# Antibody contacts on a Nudix hydrolase

An arginine on one strand stands out at this site on the Nudix hydrolase domain-containing protein from Bacteria candidate phyla: several CDR-H3 residues of the starting antibody Fv meet it. All structures and binding changes here come from computation, not experiment.

Target sequence: MAEVKLFVATKAFIEHEGKVLILRESKKYADGANSGRYDVPGGRVNPGERFDASLLREITEETGLTVTIGTPFFVNEWRPVVRGEQWQVVGVFFKCTADSNMVALSADHDTHEWIDPKEYKTYNLIENLTPAFEKYMETKD

Starting Fv: VH: EVKLVESGGGLVQPGGSLKLSCAASGIDIEDNHMSWVRQTPEKRLEWVAYINAKSNKKYYPDTVKGRFTISRDNAKNSLYLQMSSLRSEDTAMYYCARFMTKRKYEDKSDVWGAGTTVTVSS VL: DIQMTQSPSSLSASLGGKVTITCKASQDTIEMVAWYQHKPGKGPRLLIQYASVLEPDIPSRFTGSGSGRDYSFSISNLEPEDIAIYYCLQALGPKTFGGGTQLEIK

Numbering is sequential along each chain. Antibody residues and mutations carry VH or VL; unlabelled residues, such as that arginine, Arg44, are the target's. Each candidate is built on the running best and compared with it.

## The middle of CDR-H3 and CDR-L2

VH K104H/VL I30E brings a large predicted loss. Originally, VH Lys104 forms salt bridges with Glu25 and Asp39, and VL Ile30 in CDR-L1 rests against Arg50 and Ala53. The candidate has no reliable pose, so new contacts are unknown, though a mostly neutral histidine probably suits those acids poorly.

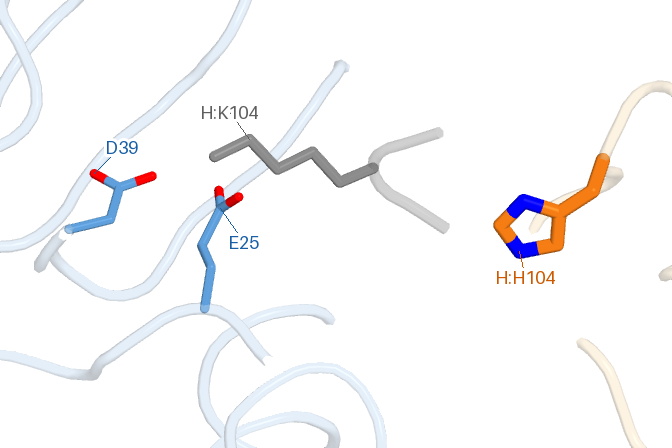
VH K104H laid onto the earlier pose near Glu25 and Asp39, with the old side chain gray, the new one orange and target residues blue. Each close-up shows one of several predicted models, with close polar atoms joined by dashes; a bond that most other predictions lack is treated as absent in the text.

With VH E106Y, computed binding goes down. The glutamate only grazes Arg44, while the tyrosine lies against Tyr29. Neighbouring VH Tyr105 trades its packing on Tyr29 for Glu25, and VH Thr101 loses a hydrogen bond to Glu61, which may outweigh the new contact.

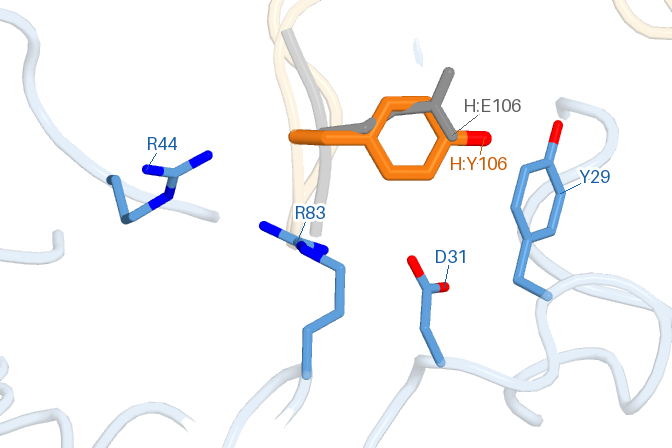
VH E106Y with the target's Tyr29, Asp31, Arg44 and Arg83.

VH E106Y/VL Y50F scores above the starting design and becomes the running best. VH Tyr106 now meets Arg83. In CDR-L2, VL Phe50 still covers Asn46 and Glu49 but lacks the tyrosine's hydrogen bond to Asn46. Since VH E106Y alone is a predicted loss, removing the hydroxyl makes the difference in this pairing, perhaps by letting the loops settle differently.

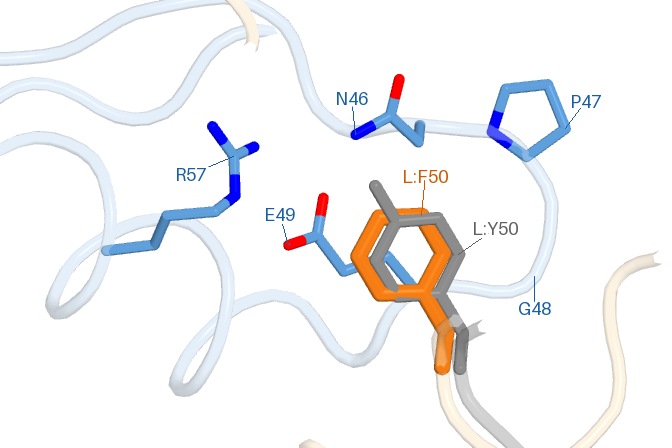
VL Y50F with Asn46, Gly48, Glu49 and Arg57.

VH K104R/VL F50Y is expected to be a weaker binder. VH Arg104 keeps the salt bridge to Asp39, swaps Glu25 for Glu62 and hydrogen-bonds to the backbone of Val40 and Gly42, but comes close to the positive Lys11. VL Tyr50 regains its bond to Asn46. Extra polar contacts bring no predicted benefit here.

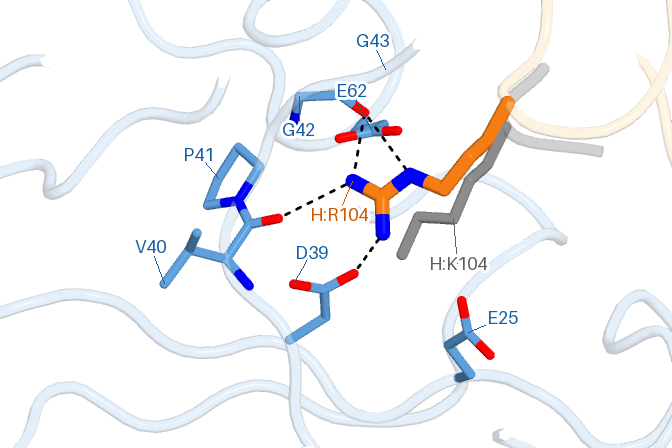
VH K104R with Glu25, Asp39, Val40, Gly42 and Glu62.

## CDR-L3, CDR-L1 and the neighbouring CDR-H3

Computed binding falls sharply with VL L92A. This CDR-L3 leucine only brushes Leu56, and the alanine version cannot be placed with confidence. So light a contact does not explain the drop; the leucine may support the shape of nearby loops.

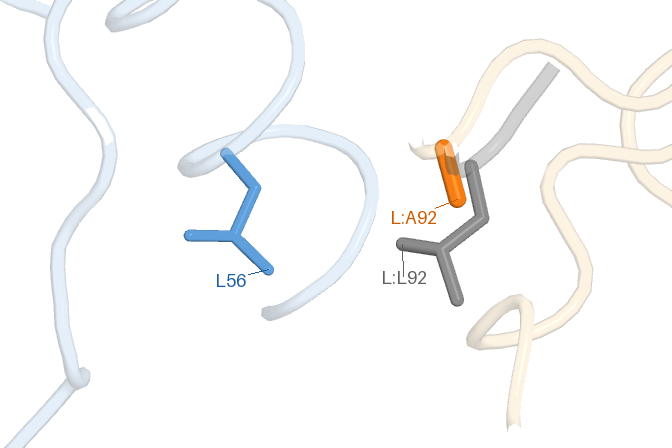
VL L92A beside Leu56.

VH K104R/VL I30L/VL F50Y scores below the running best. VH Arg104 holds both Glu25 and Asp39 this time, yet again approaches Lys11. VL Leu30 covers Arg50 and Ala53 as isoleucine does, and VL Tyr50 bonds to Asn46. Elsewhere, VH contacts with Glu61, Ser106 and Ala107 disappear.

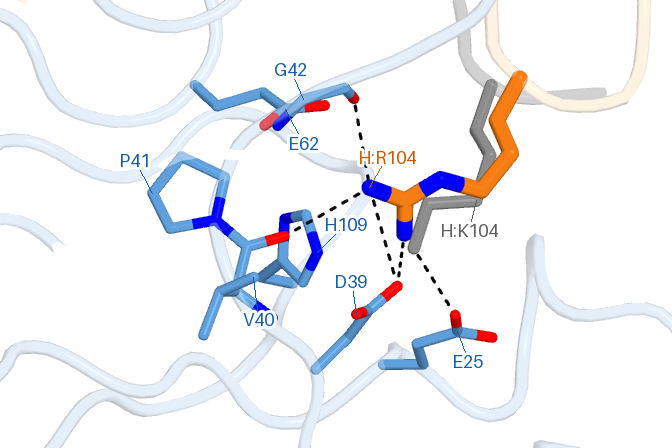
VH K104R with Glu25, Asp39, Val40, Gly42 and His109.

VH K102R/VH K108E gives a predicted gain and is carried forward. Like the lysine, VH Arg102 lies along Arg44 and Asn46, but it hydrogen-bonds to the Val45 backbone in place of Asn46. VH Thr101 gains a bond to Arg57. VH position 108 makes no lasting target contact with either side chain, though its charge reversal could matter, so neither mutation takes sole credit.

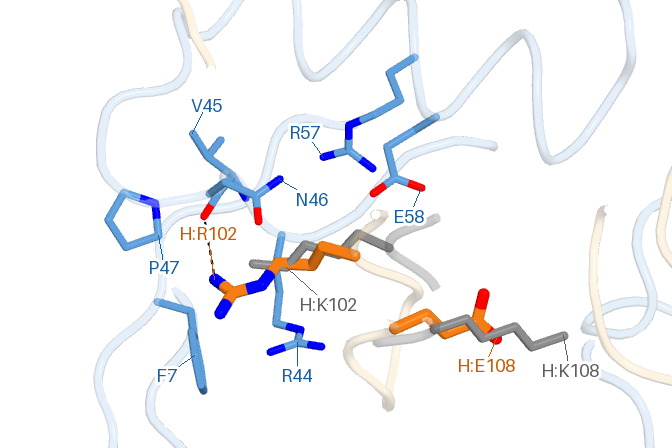
VH K102R/VH K108E with Phe7, Arg44, Val45, Asn46 and Arg57.

For VL I30L/VL F50Y, computed binding goes down. Both positions keep their packing partners and VL Tyr50 adds its bond to Asn46, while VH Thr101 stops packing against Glu61. Every return to tyrosine so far accompanies a predicted loss, which suggests that this loop prefers a plain ring, although other mutations always come with it.

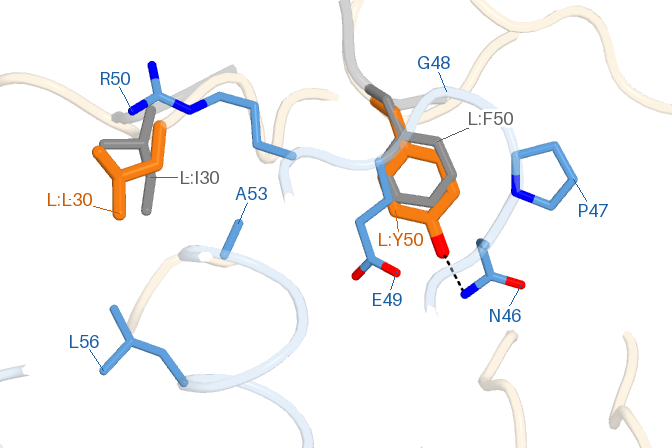
VL I30L/VL F50Y with Asn46, Gly48, Glu49, Arg50 and Ala53.

## The acidic pocket and its surroundings

VH K104R alone is a predicted loss. The arginine keeps the salt bridges to Glu25 and Asp39 and adds a hydrogen bond to His109, but again sits near Lys11. VH Thr101 and VH Arg102 both lose their bonds to Arg57. The bulkier guanidinium group may shift the loop, so positive charge alone seems insufficient.

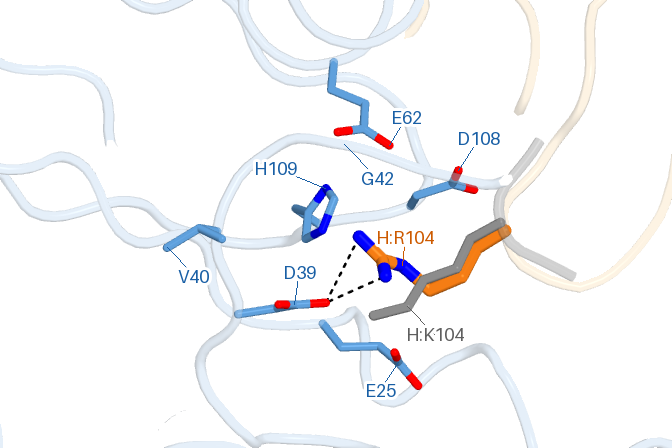
VH K104R with Glu25, Asp39, Glu62 and His109.

VH D31W/VH T101R/VL F50H scores far below the running best. Beforehand, VH Asp31 in CDR-H1 pairs with Lys28 and bonds to Tyr29, VH Thr101 bonds to Arg57 and Glu61, and VL Phe50 covers Asn46, Gly48 and Glu49. No dependable pose emerges. Losing a salt bridge, crowding Arg57 with another arginine and making the ring polar could each contribute.

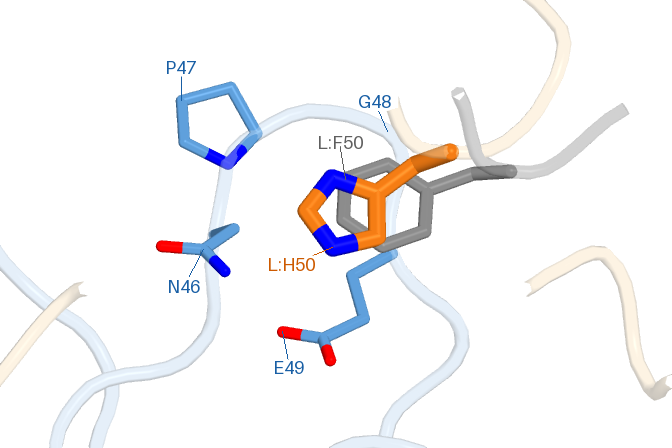
VL F50H with Asn46, Pro47, Gly48 and Glu49.

On its own, VH K104H is expected to be a much weaker binder. The backbone hydrogen bond to Arg44 survives, but both salt bridges vanish, and VH Thr101 loses contacts with Arg57 and Glu61. Histidine is probably too short and too weakly charged to serve Glu25 and Asp39.

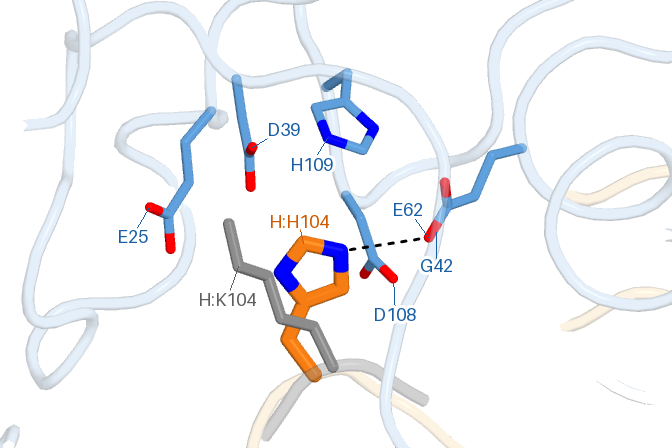
VH K104H with Glu25, Asp39, Glu62 and Asp108.

## CDR-H2, CDR-H1 and the VL edge

Computed binding goes up with VH K57L/VL I30L/VL A91S, which becomes the running best. In CDR-H2, VH Lys57 bonds to the Gly64 backbone and packs against Gly64 and Ala104, whereas the leucine only skims them. VL Leu30 retains Arg50 and Ala53, and VL position 91 has no stable target contact before or after. VH Arg103 gains packing with Tyr29, but the contacts do not show which mutation is responsible.

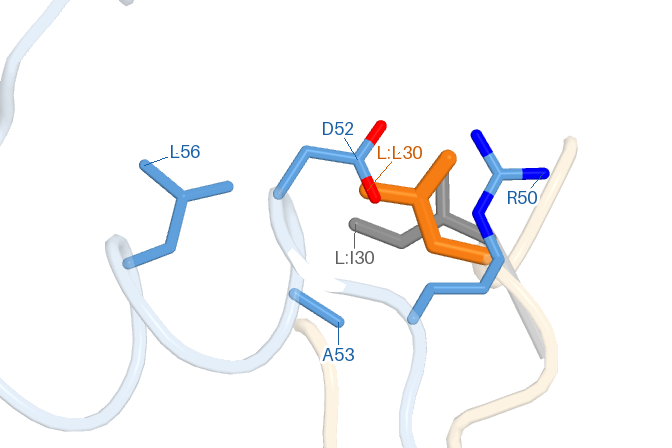
VL I30L with Arg50, Asp52, Ala53 and Leu56.

VH L57V is a predicted loss. The valine still grazes Ala104 but no longer reaches Gly64, and VH Arg103 leaves Tyr29, although VL Glu31 gains a salt bridge with Arg50. Leucine's extra reach may help, but such faint contacts are thin evidence.

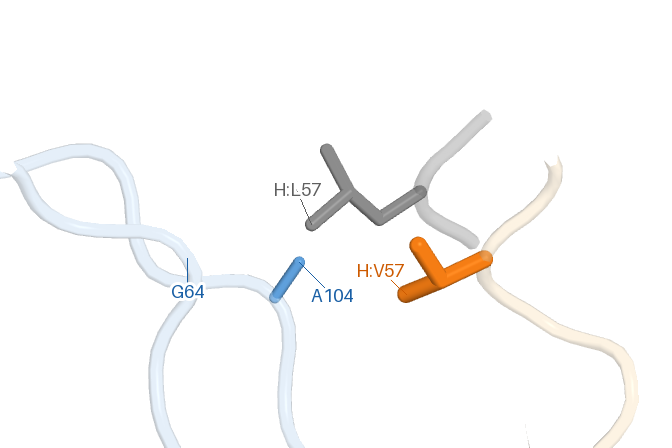
VH L57V with Gly64 and Ala104.

VH H33Y is expected to be a stronger binder and is kept. The CDR-H1 histidine simply rests against Glu61. Tyrosine keeps that contact, hydrogen-bonds to the Glu61 backbone and also meets Ser106. Its longer side chain appears to span the gap between helix and loop, even as VH Arg103 loses its packing with Tyr29.

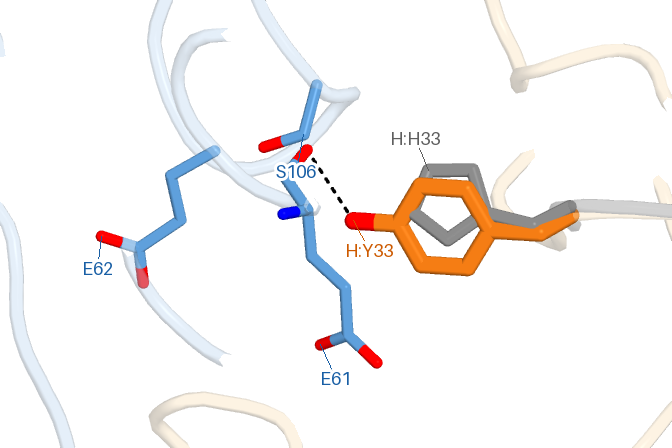
VH H33Y with Glu61, Glu62 and Ser106.

## The whole interface

That candidate is the overall best, with a confidently modelled interface and computed binding far above the starting design. It carries VH H33Y/K57L/K102R/E106Y/K108E and VL I30L/Y50F/A91S.

Final Fv: VH: EVKLVESGGGLVQPGGSLKLSCAASGIDIEDNYMSWVRQTPEKRLEWVAYINAKSNLKYYPDTVKGRFTISRDNAKNSLYLQMSSLRSEDTAMYYCARFMTRRKYYDESDVWGAGTTVTVSS VL: DIQMTQSPSSLSASLGGKVTITCKASQDTLEMVAWYQHKPGKGPRLLIQFASVLEPDIPSRFTGSGSGRDYSFSISNLEPEDIAIYYCLQSLGPKTFGGGTQLEIK

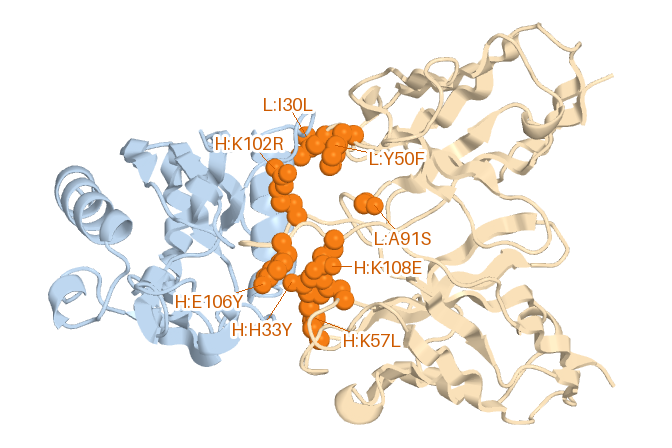
The final complex, with the target pale blue, the Fv pale orange and side chains that differ from the start as orange spheres.

The predictions favor an interface centred on CDR-H3, with VH Lys104 joining Glu25 and Asp39. Around it, the best model has VH Arg102 and VH Asp107 at Arg44, VH Arg103 at Asp108, and small, polar VH Thr101 at Arg57 and Glu61. VH Asp31 supplies an acid for Lys28.

Aromatic side chains are favored around this charged core: VH Tyr33 between Glu61 and Ser106, VL Phe50 over Asn46 to Glu49, and VH Tyr105 and VH Tyr106 by Tyr29 and Arg83. The predicted gain with VH Tyr106 appears only alongside VL Phe50.

The predictions argue against histidine or arginine at VH 104, shortening VL Leu92 to alanine or VH Leu57 to valine and, less directly, restoring tyrosine at VL 50.